Editing a minibinder against a bacterial response regulator receiver protein

The target, a bacterial response regulator receiver protein: MSGENGGQVNGGQDGGQNVRTERQPQGRTRVLILDDEPIVCKRLKPAFQKAGYDVETFTDSGAALARVEEAPFDIVITDLKMEGTDGLEFLKRVKARRPETGVIVITGFATLETARESFREGAFDFVAKPFKLKDILDTVARMQQGASKGTATGAGS

The starting binder, 65 residues long: NRYYRERLAAAGGDPAARRRQQARLDEAERRLEEQGNPSPQAIHAYSRLMVAYLLGEDIEVELPQ

Backbone model:
């Protein structure tokens, strides 16, 4: 009789922790930025790195989509109008793969219709270019505050 | 969006505040449609109103012309 319920003094140290947190072992929030204008990526990446985020940038939508399929991201920042892939379609695919991912749209093709459609497809925020870096960082901070309690994402920083 | 639902519940649903925010959002949409090609600042103001509405907040945002 091995005491399967409570008498397991030999098995208590297994600590099956190697499977649950593989996506974010350090707890750092991961950000993907997709914009075919390299200047936008160049401005956003250092600002987010300074704020403590783990940042990857892409100017090619196909590469960004492949990357999203390889690894989880907590935050995605994307433009709407890019060659090769509709930005709304990219938003939909990101949310379909991982509903917990927060998506912020930043675009120079901002209209009332594209803003409403982005929110309907699950964007957390929609920002027209030109933008202030502080506004983007504030939006992300608000999103992280709301999400960190419900997702067990130990960003910590 | 599950995120907004959770935040909306936590924010406390004051019906008068929600009606005020809805009215602000409706007015912003009306004015932006009249502009036809709204400025980036107007779109940003709209987005701030939309986020506030989805989160159940009661904030005023100046809507530029």
């Amino acid at each position: 009789m091995s005491g399967e319920n409570g008498g397991q003094v030999n098995g208590g140290q297994d600590g099956g922790q190697n499977v649950r947190t593989e996506r974010q072992p350090q707890g750092r929030t991961r950000v993907l930025i997709l914009d075919d204008e390299p200047i936008v990526c160049k401005r956003l990446k250092p600002a987010f790195q300074k704020a403590g985020y783990d940042v990857e940038t892409f100017t090619d939508s196909g590469a960004a989509l492949a990357r999203v399929e390889e690894a989880p991201f907590d935050i995605v920042i994307t433009d709407l109008k890019m060659e090769g892939t509709d930005g709304l379609e990219f938003l939909k695919r990101v949310k379909a793969r991982r509903p917990e991912t927060g998506v912020i749209v930043i675009t120079g093709f901002a209209t009332l219709e594209t803003a409403r459609e982005s929110f309907r497809e699950g964007a957390f925020d929609f920002v027209a270019k030109p933008f202030k870096l502080k506004d983007i960082l504030d939006t992300v901070a608000r999103m992280q505050q709301g999400a960190s309690k419900g997702t067990a994402t130990g960003a910590g920083s | 969006n599950r995120y907004y639902r959770e935040r909306l519940a936590a924010a406390g649903g004051d019906p008068a505040a929600r009606r005020r925010q809805q009215a602000r959002l409706d007015e912003a949409e009306r004015r932006l449609e009249e502009q036809g090609n709204p400025s980036p600042q107007a779109i940003h103001a709209y987005s701030r109103l939309m986020v506030a509405y989805l989160l159940g907040e009661d904030i005023e945002v100046e809507l530029p012309q």

The site combines a target helix bearing L112, A115, R116 and F119 with a strand running from D125 to A128. Loop residues A110, T111, F124 and K129 flank them, and R142 sits on another helix. The binder lays its third helix across this surface, with its first two helices at the margins.

Every structure and outcome here is a computed prediction, untested by experiment. Each step edits the template, meaning the best design so far, and is judged against it. Edited positions always belong to the binder.

The first step is E29->M + Y46->E. On helix 2, E29 forms a salt bridge with target R116, while Y46 on helix 3 lies against target L112, A115 and R116. The variant is predicted to bind more loosely. The pose changes and neither new residue keeps a steady contact. Losing the ion pair or putting charge against a nonpolar patch could each be responsible.

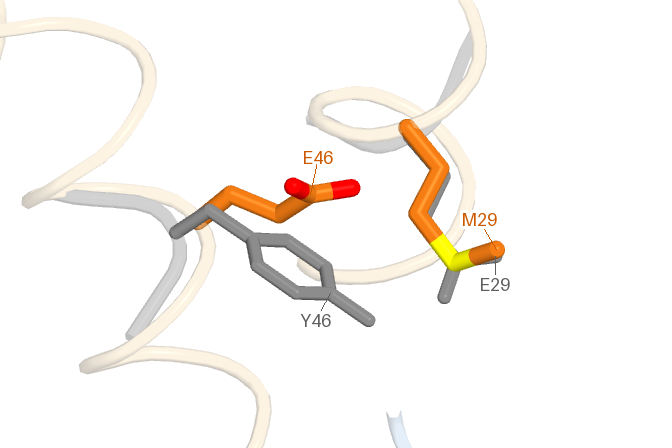
E29->M + Y46->E, with the old binder laid onto the new pose and no target residue in range; close-ups show old side chains gray, new ones orange and target residues blue. Throughout, dashed lines are the polar contacts of just the one model drawn; the text follows the consensus of the predictions, so the two can differ.

Next is Y3->M + E33->Y, where Y3 on helix 1 touches target F124 and E33 on helix 2 touches target L112. This binder plausibly binds about the same, and the template stays. In a shifted pose, M3 meets target R120 and Y33 has no stable partner. Binder Y4 gains target F119, but binder R48 approaches the like charge of target R142, so gains and losses may cancel.

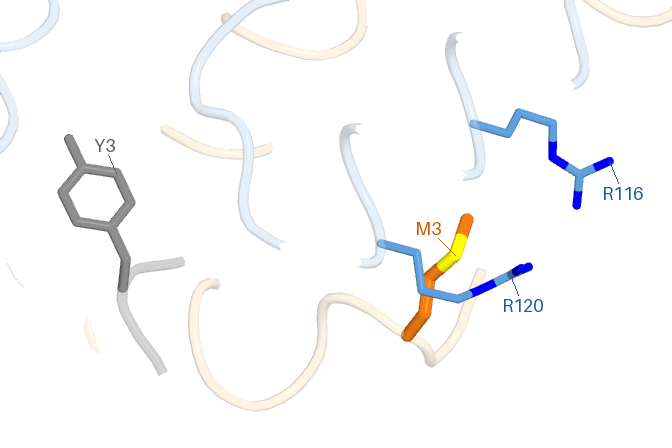
Y3->M with target R116 and R120, the old binder laid onto the new pose.

V51->H replaces a helix 3 valine resting against target F119 and D125. The binder is expected to stick less tightly. H51 touches target F124 and D125 and hydrogen-bonds to the F124 backbone, while binder L54 picks up F119. The new bond may not repay the cost of fitting a larger, polar ring here.

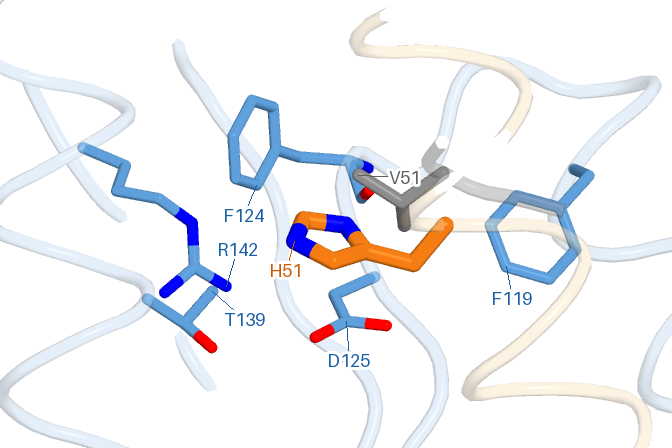
V51->H with target F119, F124, D125 and R142.

R7->D + Y46->I changes a helix 1 arginine that grazes target G146, along with the tyrosine over target L112, A115 and R116. Predicted binding is looser. No reliable pose emerges, so contacts cannot say whether the charge reversal or the lost ring matters more.

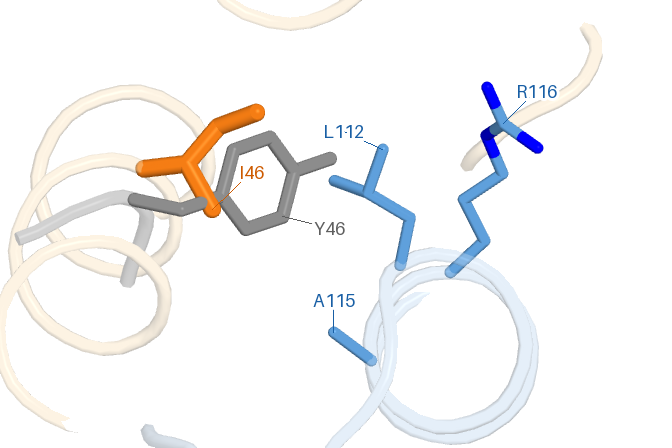
Y46->I with target L112, A115 and R116.

S47->N alters a mid-helix serine that touches target F119 and F126 and hydrogen-bonds to the F126 backbone. The variant plausibly binds much worse, and its placement is uncertain. Asparagine can also donate a hydrogen bond, but is probably too large for so close an approach to the strand.

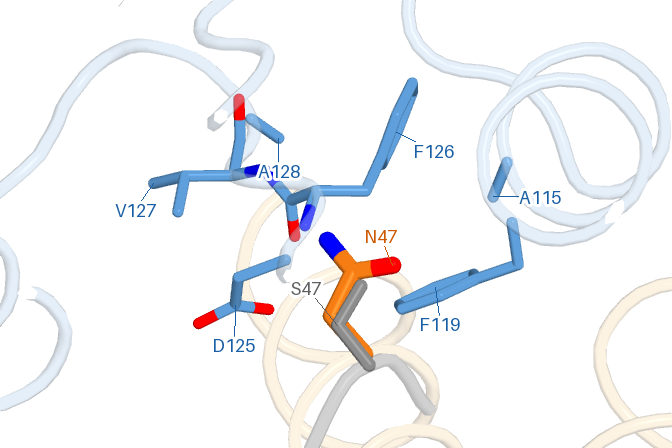
S47->N laid onto the template's pose, with target F119 and F126.

L55->F enlarges a residue at the end of helix 3 that only brushes target R142. The binder is modelled as sticking less tightly. F55 reaches both target F124 and R142, so the added contact does not explain the loss.

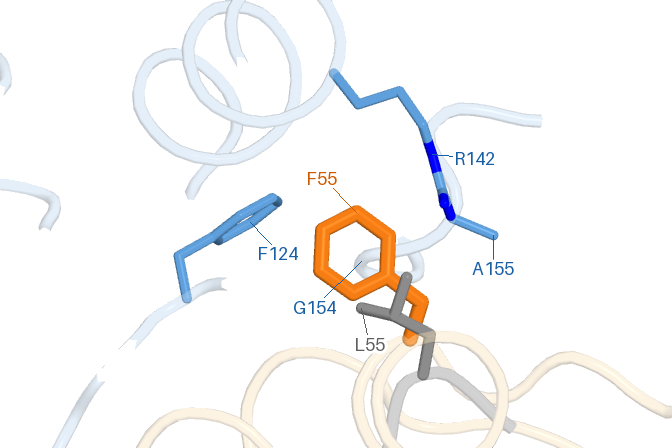
L55->F with target F124 and R142.

Y3->W + V51->W puts tryptophans in place of the tyrosine on target F124 and the valine on target F119 and D125. Predicted binding is far looser, with no dependable pose. Crowding at 51 would agree with the histidine result, though W3 may contribute.

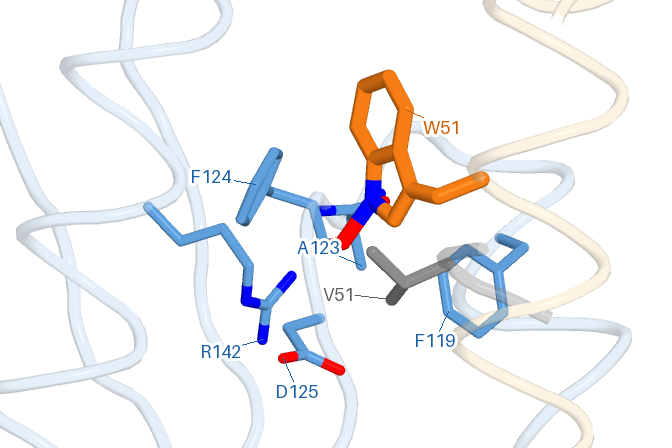
V51->W with target F119, F124 and D125.

E33->Y + P40->W changes the glutamate beside target L112 and the proline that opens helix 3 against target K129 and P130. The pair plausibly binds much worse, and cannot be placed with confidence. Y33 was tolerated earlier with a different partner, which casts suspicion on the bulky W40 without proving it responsible.

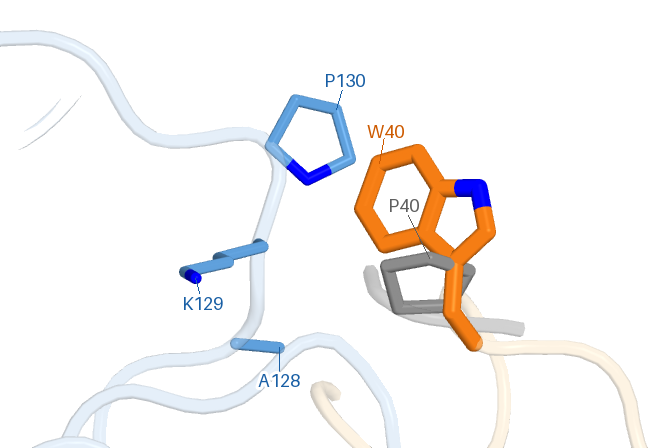
P40->W with target A128, K129 and P130.

L32->R swaps a helix 2 leucine lying against target L112. The binder is expected to stick far less tightly. It has no settled pose, probably because a charged side chain is a poor replacement in a hydrophobic leucine pairing.

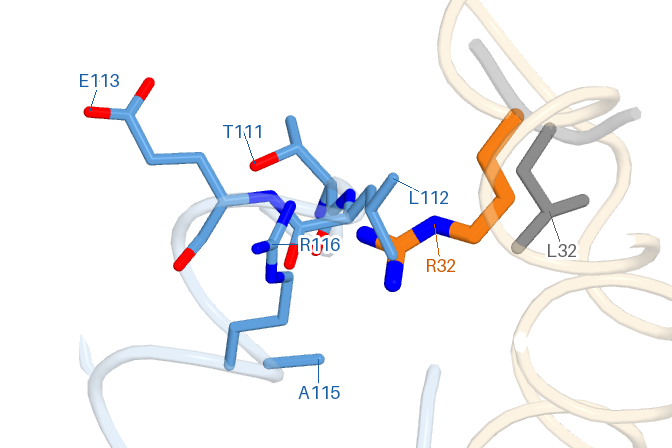
L32->R laid onto the template's pose, with target L112 and R116.

E57->L changes the loop glutamate after helix 3, the salt-bridge partner of target R142. The variant is predicted to bind far more loosely, and its position becomes uncertain. Leucine cannot pair with the arginine's charge, suggesting that this bridge anchors one end of the interface.

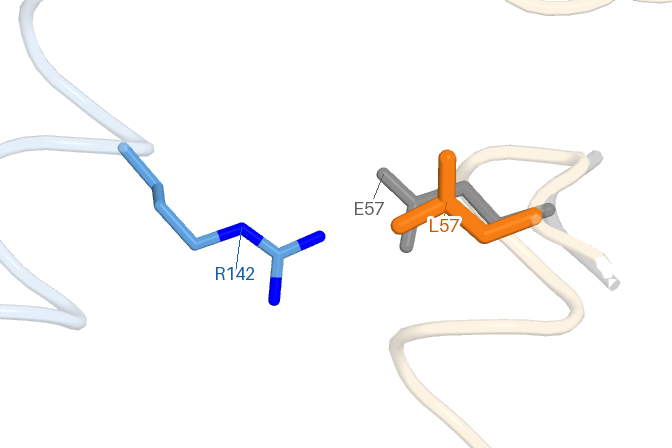
E57->L laid onto the template's pose, with target R142.

Y46->V + V51->Y exchanges the tyrosine over target L112, A115 and R116 with the valine beside target F119 and D125. This plausibly binds much worse, leaving no trustworthy pose. It may open a gap at 46 and crowd 51, but the effects cannot be separated.

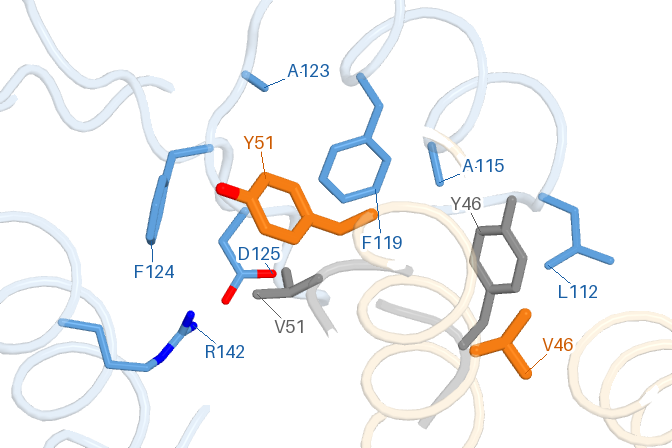
Y46->V + V51->Y with target L112, A115, F119 and D125.

I43->V + E57->P trims a helix 3 isoleucine nestled among target A110, T111, F126 and A128, and replaces the partner of target R142. Modelled sticking is far weaker, with no clear pose. Losing the bridge could suffice, so the cost of V43 is unknown.

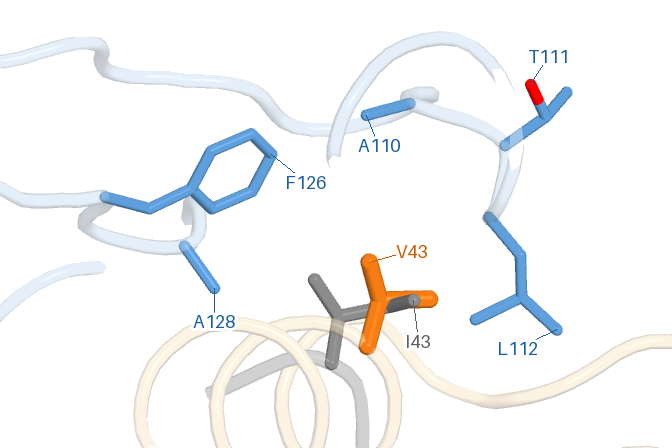
I43->V with target A110, T111, F126 and A128.

P40->E replaces the proline against target K129 and P130. The variant is predicted to bind more loosely. E40 touches target A128 instead and forms no salt bridge with K129, so it seems to surrender nonpolar contact without earning an ion pair.

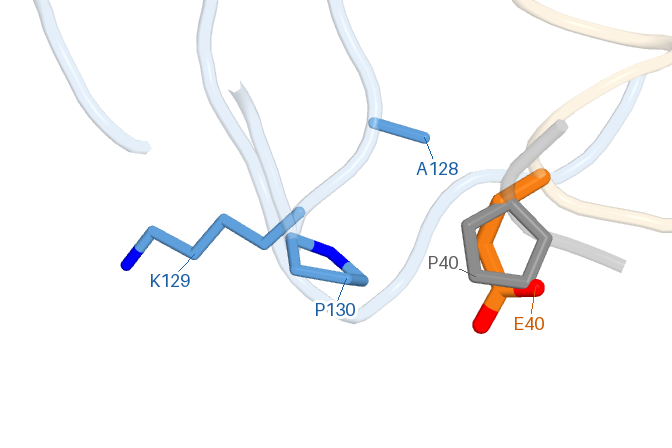
P40->E with target A128, K129 and P130.

E33->Q + E57->I neutralizes the glutamates beside target L112 and R142. The binder plausibly binds much worse, and its pose is unresolved. Q33 is not tested alone, but this again fits a need for the acid at 57.

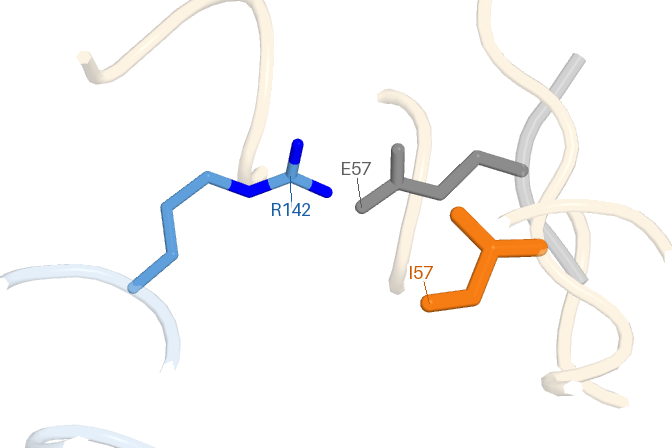
E57->I laid onto the template's pose, with target R142.

Y4->V + M50->W changes a helix 1 tyrosine that touches target F124 and hydrogen-bonds to its backbone, and a helix 3 methionine against target F119. The binder is expected to stick far more tightly, and becomes the template. W50 lies against F119, which V4 merely grazes. Binder Y3 now reaches target K95 and G122, and binder R7 meets F124. The indole may cover F119 better while the smaller valine lets helix 1 resettle, but neither edit can claim the gain alone.

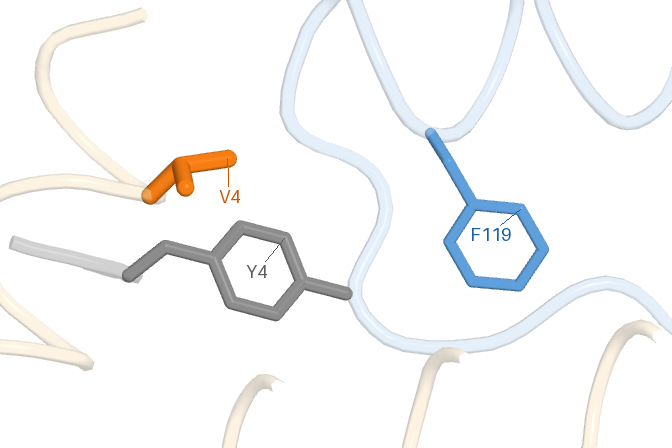
Y4->V with target F119, the old binder laid onto the new pose.

W50->F puts a smaller ring in place of that tryptophan on target F119. Predicted binding is far looser. F50 still touches F119, but binder R7 and L54 both lose target F124. With V4 present, then, the larger indole appears to support the surrounding interface as well.

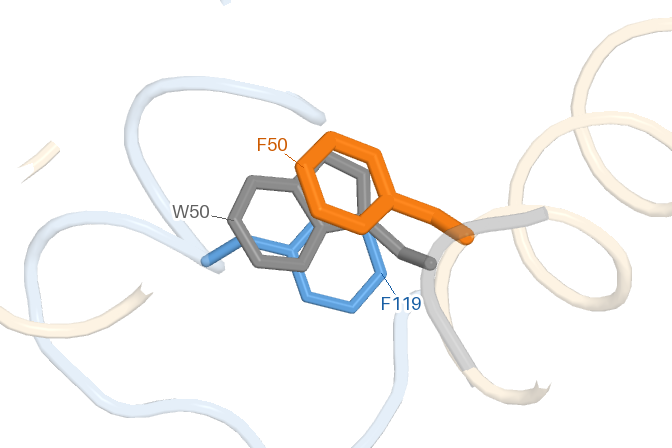
W50->F with target F119.

S47->N + L55->R changes the serine bonded to the target F126 backbone and the leucine that now rests on target F124. The variant plausibly binds much worse and has no reliable placement. N47 was very costly alone in the earlier template, so little can be concluded about R55.

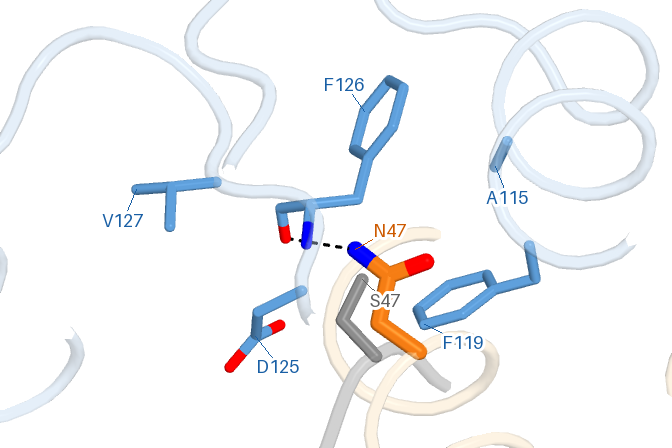
S47->N with target F119 and F126.

H44->N replaces a helix 3 histidine with no persistent target contact. The binder is modelled as sticking more tightly, and this becomes the template. N44 hydrogen-bonds to the backbone of target A128. Its amide probably adds a second tie to the strand, one helical turn from binder S47.

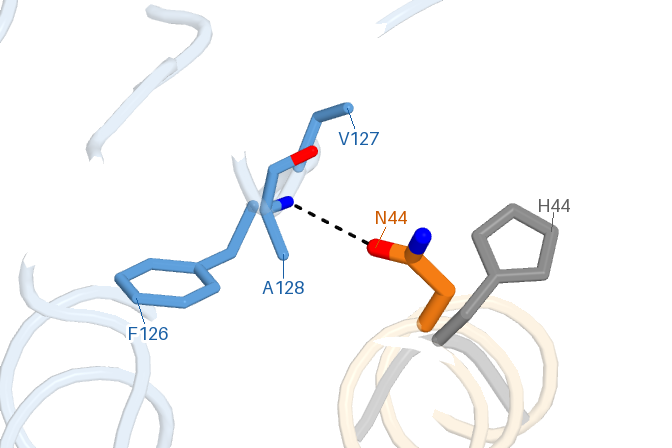
H44->N with target F126, V127 and A128.

P40->L changes a proline that now only skims target A128 and K129. Predicted binding is about unchanged, so the template stays. L40 lies against A128, and binder N1, Y46 and S47 gain contacts with the target E121 backbone, F119 and F126, respectively. However, binder I43 loses target A110 and S47 loses F119, apparently an even trade.

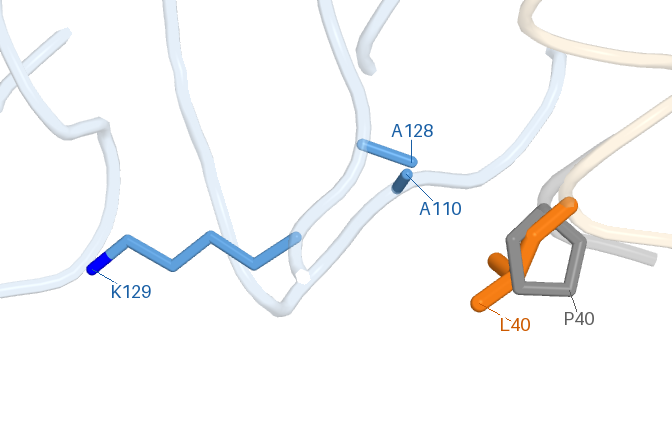
P40->L with target A110, A128 and K129.

The best design carries Y4->V + H44->N + M50->W. It has a confidently modelled interface and is predicted to bind far better than the start.

Its sequence: NRYVRERLAAAGGDPAARRRQQARLDEAERRLEEQGNPSPQAINAYSRLWVAYLLGEDIEVELPQ

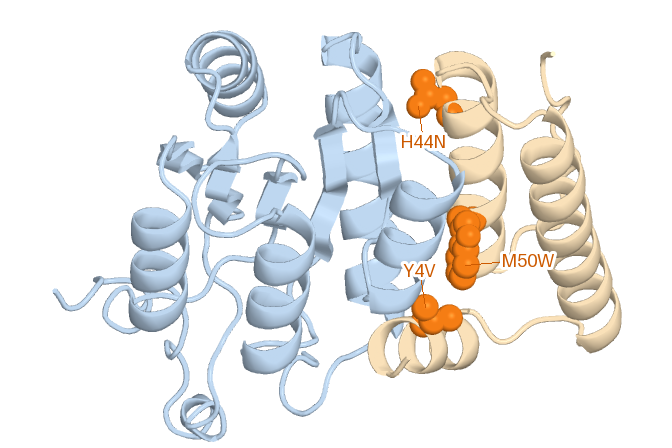
The final complex, target pale blue and binder pale orange, with side chains that differ from the start as orange spheres.

The predictions favor a binder helix with compact polar groups facing the target strand: S47 for the F126 backbone and N44 for the A128 backbone. Beside them they favor nonpolar cover, with W50 on target F119, accompanied by V4, and L32 on target L112. Binder I43 and Y46 also cover that L112 patch, though they were only edited in pairs. Target F124 is met by binder R7, V51, L54 and L55. At the edges, an acid at 57 facing target R142 is strongly favored, while the bridge from binder E29 to target R116 persists but was never tested alone.

The predictions argue against charge at 32, glutamate at 40, asparagine at 47, rings at 51 or 55, shrinking W50 to phenylalanine, and losing the acid at 57. They also show that extra contacts alone do not assure tighter predicted binding.